Interviewer: The target is Holliday junction branch migration complex subunit RuvA, from Borreliella burgdorferi.

Target sequence: MINKIHGKVIEKKESSLVLMTTVFEFELLVSAFCLANFNLSDKVELFTYLYTRENELKLFGFLNSDEREIFKELIGVSGVGPRAALRVLSNIRYNEFKEAIDKEDIELVSKIKGIGKKMAGKMFLHLQGKLLINSELESTGLFRFKELEESIVSMGFDRKIVNSKIREAFNLAEFANLKDSEKEQFLFKEVLKRISN

Starting minibinder sequence: SDPRARRYSDKVIKAVQEGKSAREILELIKEFYNYMAGVVARGGEMPKEEALENLEDLALHLDAAASKTKDPKLLDEIYDYAFMSHLLGKKVRQ

The predicted pose of the binder on its target:
Amino acid sequence: MINKIHGKVIEKKESSLVLMTTVFEFELLVSAFCLANFNLSDKVELFTYLYTRENELKLFGFLNSDEREIFKELIGVSGVGPRAALRVLSNIRYNEFKEAIDKEDIELVSKIKGIGKKMAGKMFLHLQGKLLINSELESTGLFRFKELEESIVSMGFDRKIVNSKIREAFNLAEFANLKDSEKEQFLFKEVLKRISN
Amino acid sequence: SDPRARRYSDKVIKAVQEGKSAREILELIKEFYNYMAGVVARGGEMPKEEALENLEDLALHLDAAASKTKDPKLLDEIYDYAFMSHLLGKKVRQ
Repeated sequence: MINKIHGKVIEKKESSLVLMTTVFEFELLVSAFCLANFNLSDKVELFTYLYTRENELKLFGFLNSDEREIFKELIGVSGVGPRAALRVLSNIRYNEFKEAIDKEDIELVSKIKGIGKKMAGKMFLHLQGKLLINSELESTGLFRFKELEESIVSMGFDRKIVNSKIREAFNLAEFANLKDSEKEQFLFKEVLKRISN
Repeated sequence: SDPRARRYSDKVIKAVQEGKSAREILELIKEFYNYMAGVVARGGEMPKEEALENLEDLALHLDAAASKTKDPKLLDEIYDYAFMSHLLGKKVRQ
């Protein structure tokens, strides 16, 4: 529904930022890292997620789309609510959390206040199960570029190498900042540059 | 198979075998690309499987041209045609 909000920070609360847009003030629940990143009067752009449950309506804010997607995955875990998910993202940076999933470091997550070994185990099982069922391309949004991978492999390049170079290019800041219509062309050409050196 | 598509592809193969420059090879590839773009745009003239095979050959020719140069401007042009050929393949599969 609401993808991003661009506004000025007019108030910082314990776990939220209040942004003034042209007409409306929006209160966004944010991670501790996001909260620390901004000062009053800063002009900011936050990715949003509108959480709706029977008796709850809350708007969450994130520094980037990857952090938002991790949050959405976490709240999809049985027994994990938005408070627990936000607490994880407030104690472990996005990249560190992905590494912990890869290494099965349940202890790192279970040490977070309010996140016990049982809840951490559910998070890990769910996220690993999703990665095992779907390729890493699908879980990170790379699945939409499957035909791109096939096209470059058809040029005679090794699939493992092509896949590796796709991941490298996908993670570039330059790629993340492109308009959606420009992303496929950039990715295709950047992969070819990298596999040809 | 479509004899005209084969003729375009054979011209490129011959140019590669004769040691022609990457620029010379790319100009022949552009002719092959333009023919295939027309075939795909009109639709129904060439079976899907045959169209995809010709586009795969086109991609292999572009890789061969890229291997013969270090010029960044020429490589960028070659890679543009590789991407455009990829787009044709997507349209055929629809």

Designer: All structures and binding effects here are computed, not measured.

Interviewer: What do Q17E, L75F and F83Y do for the binder in the first round?

Designer: The variant ranks worse, so the start remains the parent sequence. Neither is placed reliably on the target, so contacts cannot explain the difference.

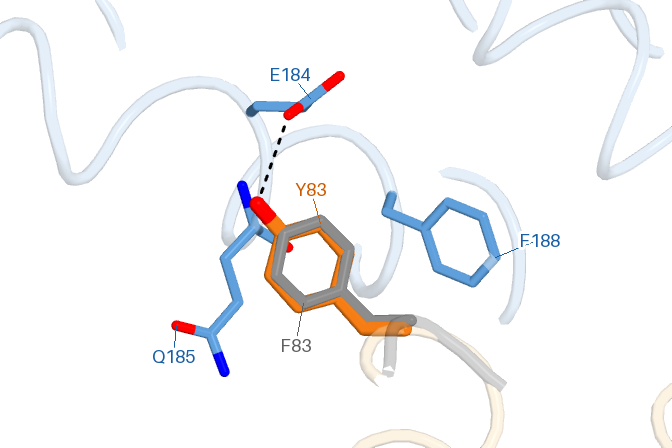
F83Y near target E184, Q185 and F188, with the old side chain gray, the new orange and target residues blue. In every panel, a dashed line is a polar contact in that particular model; a bond that most other predictions lack is treated as absent in the text.

Interviewer: What about A59G, D63N and Y79F?

Designer: Predicted binding is greatly improved, and this becomes the parent sequence. A credible binding arrangement appears. On binder helix 3, N63 hydrogen-bonds to the target's M155 backbone and rests against F157, while G59 grazes M155. On helix 4, F79 lies against target K189, L192 and K193. Neutral asparagine may suit its nonpolar surroundings better than aspartate, but no single change can take the credit.

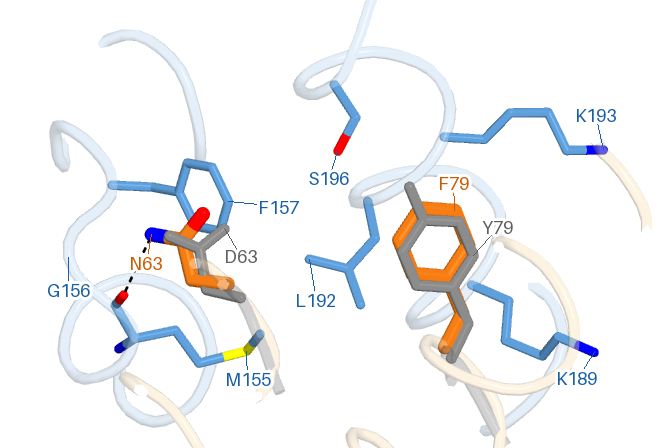
Y79F and D63N with target M155, F157, K189, L192 and K193.

Interviewer: And E56V, L60V and L87M?

Designer: The modelled interaction gets slightly stronger, and all three are kept. Binder positions 56 and 60 still meet target S154 and M155 respectively, and 87 still skims target E184, so the contacts leave this small gain unexplained.

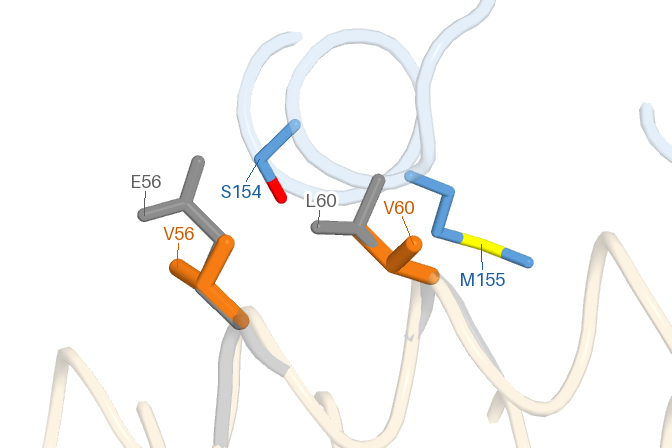
L60V and E56V beside target S154 and M155, with the old binder overlaid on the new pose.

Interviewer: How does F79K fare?

Designer: It ranks worse, so F79 stays. Lysine still reaches target K189, L192 and K193 but loses S196. A positive charge between two target lysines is probably less welcome than a ring lying along their hydrocarbon stems.

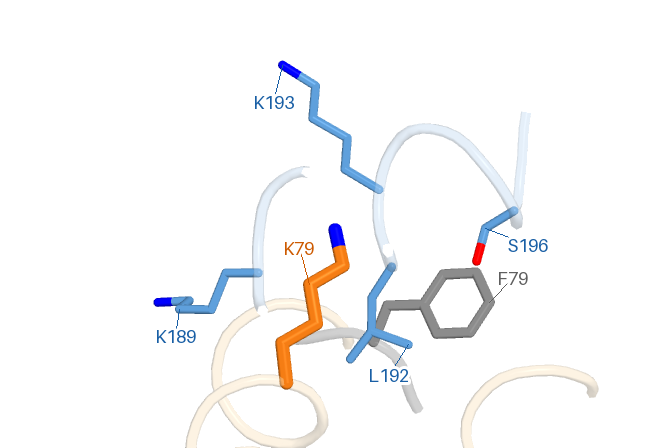
F79K among target K189, L192, K193 and S196.

Interviewer: What happens with G59Y, F83Q and R93K?

Designer: Predicted binding is sharply reduced, and the binder's placement becomes uncertain. In the parent sequence, G59 sits by target M155, F83 lies against target E184, Q185 and F188, and R93 forms a salt bridge with target E147. Crowding at 59, a polar amide at 83 or a shorter reach at 93 could each contribute.

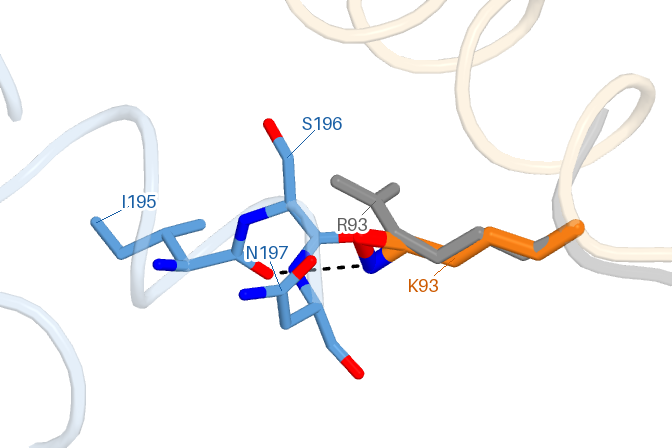
R93K with target I195, S196 and N197, the old binder overlaid on the new pose.

Interviewer: And the round with S1M, Y8M and R23E?

Designer: Predicted binding is essentially unchanged, and the parent sequence stands. These positions, at the binder's N-terminus and in helices 1 and 2, make no lasting contact with the target before or after.

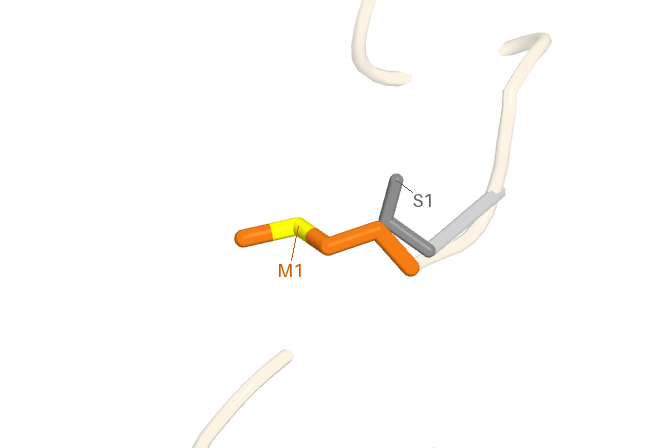
S1M, with no target residue near enough to draw.

Interviewer: What does K90R do?

Designer: It ranks about the same and is not kept. K90, on helix 4, touches target E147 and forms a salt bridge with E184. Arginine bridges both glutamates but approaches the like charge of target R144. Binder A82 also loses target F188, and binder H86 loses target L148, so gains and losses may cancel.

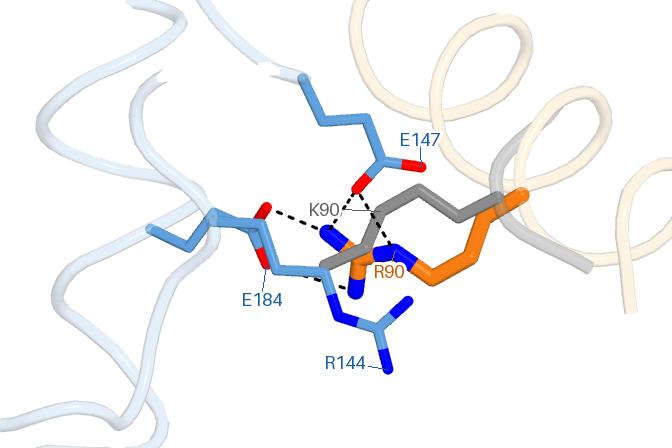
K90R with target R144, E147 and E184.

Interviewer: How about N63T?

Designer: The modelled interaction gets weaker, so N63 stays. Threonine keeps both the hydrogen bond to the target's M155 backbone and the contact with F157, so the contacts don't explain the drop. Its shorter, branched shape may fit less well.

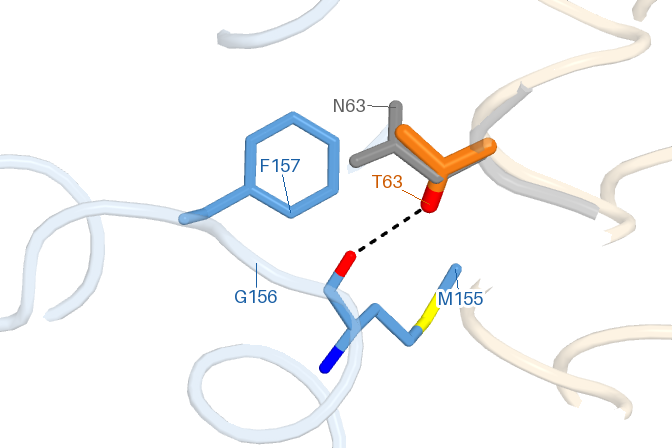
N63T beside target M155, G156 and F157.

Interviewer: What comes of V56S, F83Y and K90Y?

Designer: Together they rank worse and are dropped. S56 hardly reaches target S154, which valine rested against, while Y83 keeps phenylalanine's partners. Y90 adds contact with target R144 but trades the E184 salt bridge for a hydrogen bond. Binder R93 loses its bridge to target E147, and binder A82 loses target F188. The missing charge pairs are a plausible cause, though no change is isolated.

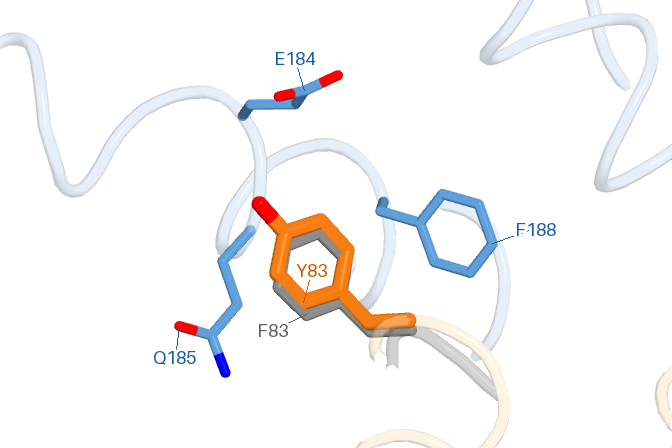
F83Y with target E184, Q185 and F188.

Interviewer: And H86I alone?

Designer: Predicted binding is greatly reduced, with no dependable placement left, so H86 stays. From helix 4, that histidine nestles among target E147, L148, S151 and F188 and hydrogen-bonds to S151 and E184. Isoleucine offers neither a flat ring nor side-chain hydrogen bonds, which likely explains the loss.

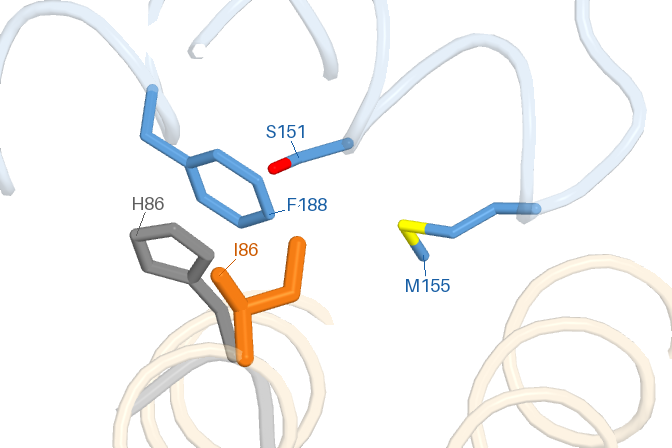
H86I with target S151, M155 and F188, the old binder overlaid on the new pose.

Interviewer: What about F83T?

Designer: Predicted binding is about unchanged, and the parent sequence keeps F83. Threonine holds target Q185 and F188 but lets go of E184. Elsewhere, binder M87 gains target Q185, and binder K90 and R93 add interactions with target E147, while binder V56 and A82 lose target S154 and F188 respectively. These shifts may balance out.

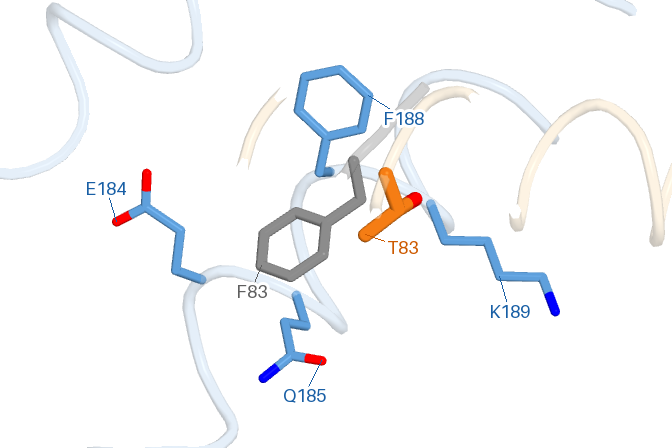
F83T with target E184, Q185, F188 and K189.

Interviewer: And F83N at the same position?

Designer: That ranks worse and is set aside. Like threonine, asparagine keeps target Q185 and F188 and loses E184. Binder M87 now settles against target E184, and binder R93 against target E147. The contacts do not clearly explain why the two variants differ. Perhaps target F188 prefers some nonpolar surface, which a phenyl ring or threonine's methyl group supplies.

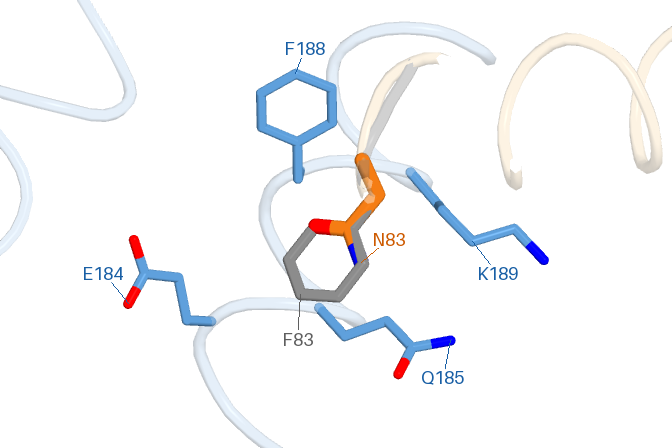
F83N with target E184, Q185, F188 and K189, the old binder overlaid on the new pose.

Interviewer: How does the round with A51I, V56E and F79Y go?

Designer: It ranks roughly level with the parent sequence, which stays. Binder position 51 has no stable target contact either way, and 56 still meets target S154. Y79 keeps target K189, L192 and K193 and hydrogen-bonds to S196, so either aromatic ring seems acceptable in this combination.

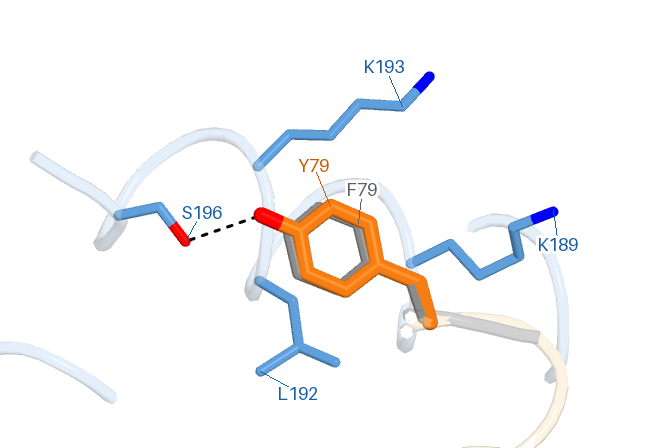
F79Y among target K189, L192, K193 and S196.

Interviewer: What about V56E, G59R and V60L?

Designer: The modelled interaction gets weaker, and none is kept. Binder positions 56 and 60 retain target S154 and M155. Where glycine only brushed M155, R59 presses against target S151 and M155 and hydrogen-bonds to S154 and the S151 backbone. Fitting a large charged residue there may cost more than those contacts return, but the two reversions could also matter.

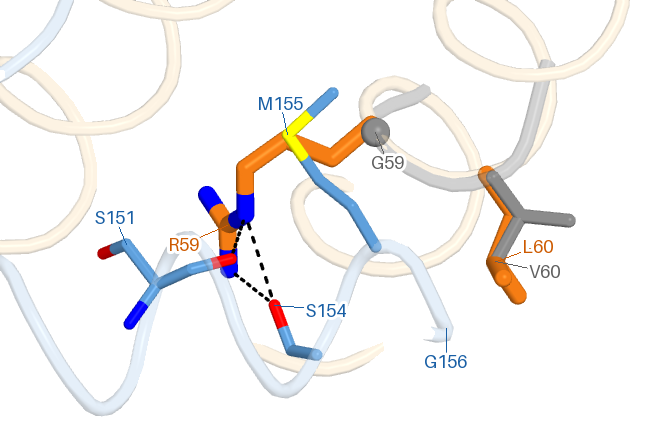
G59R and V60L with target S151, S154, M155 and G156.

Interviewer: What does A66M do?

Designer: Predicted binding is improved, and M66 joins the parent sequence. Alanine at this helix 3 position made no persistent contact, whereas methionine reaches target F157 and L192. Its long, flexible side chain probably covers hydrophobic surface that alanine left open.

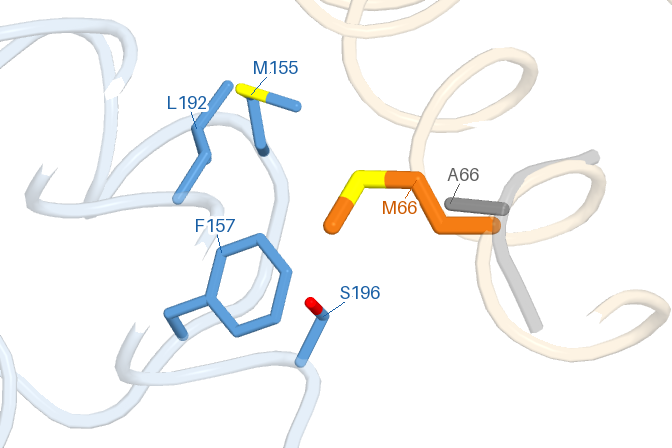
A66M with target M155, F157, L192 and S196.

Interviewer: And N63Y, H86S and K90N?

Designer: They rank far worse, leave no trustworthy placement and are discarded. They replace the side chains that hydrogen-bond to target M155 (N63) and to S151 and E184 (H86), and that pair with the charge of E184 (K90). The H86I result suggests losing histidine could be enough, but these effects cannot be separated.

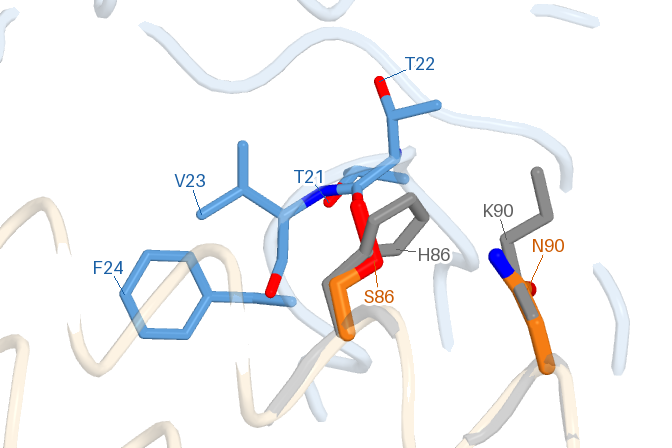
H86S and K90N with target T21, T22, V23 and F24, the old binder overlaid on the new pose.

Interviewer: Which design ranks best overall?

Designer: The one carrying E56V, A59G, L60V, D63N, A66M, Y79F and L87M. It ranks far better than the start, and its interface is predicted with confidence.

Its sequence: SDPRARRYSDKVIKAVQEGKSAREILELIKEFYNYMAGVVARGGEMPKEEALENLVDLGVHLNAAMSKTKDPKLLDEIFDYAFMSHMLGKKVRQ

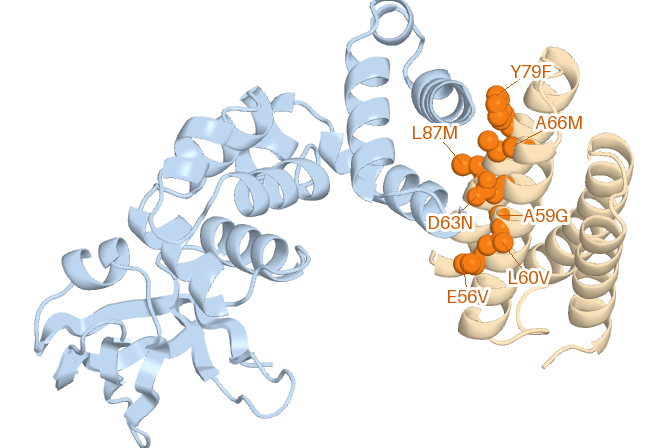
The whole final complex, target pale blue and binder pale orange, with side chains that differ from the start as orange spheres.

Interviewer: What does this target want from a binder?

Designer: The predictions favor an interface built on binder helices 3 and 4. On helix 3, they favor asparagine at 63, bonded to the target's M155 backbone, and a long hydrophobic residue such as methionine at 66, against target F157 and L192. On helix 4, they favor an aromatic ring at 79 along target K189, L192 and K193, phenylalanine or threonine at 83 beside target F188, and especially histidine at 86, bonded to target S151 and E184.

The best model also sets binder A82 against target M155 and F188, and pairs opposite charges: binder D76 and D80 with target K189, binder K90 with target E184, and binder R93 with target E147. Positions 76, 80 and 82 are never varied, so their preferences remain open.

The predictions disfavor lysine at 79, threonine at 63, asparagine at 83 and replacing H86. Bulky residues at 59 and losing the positive charge at 90 also look unfavorable, though that evidence comes only from combined changes.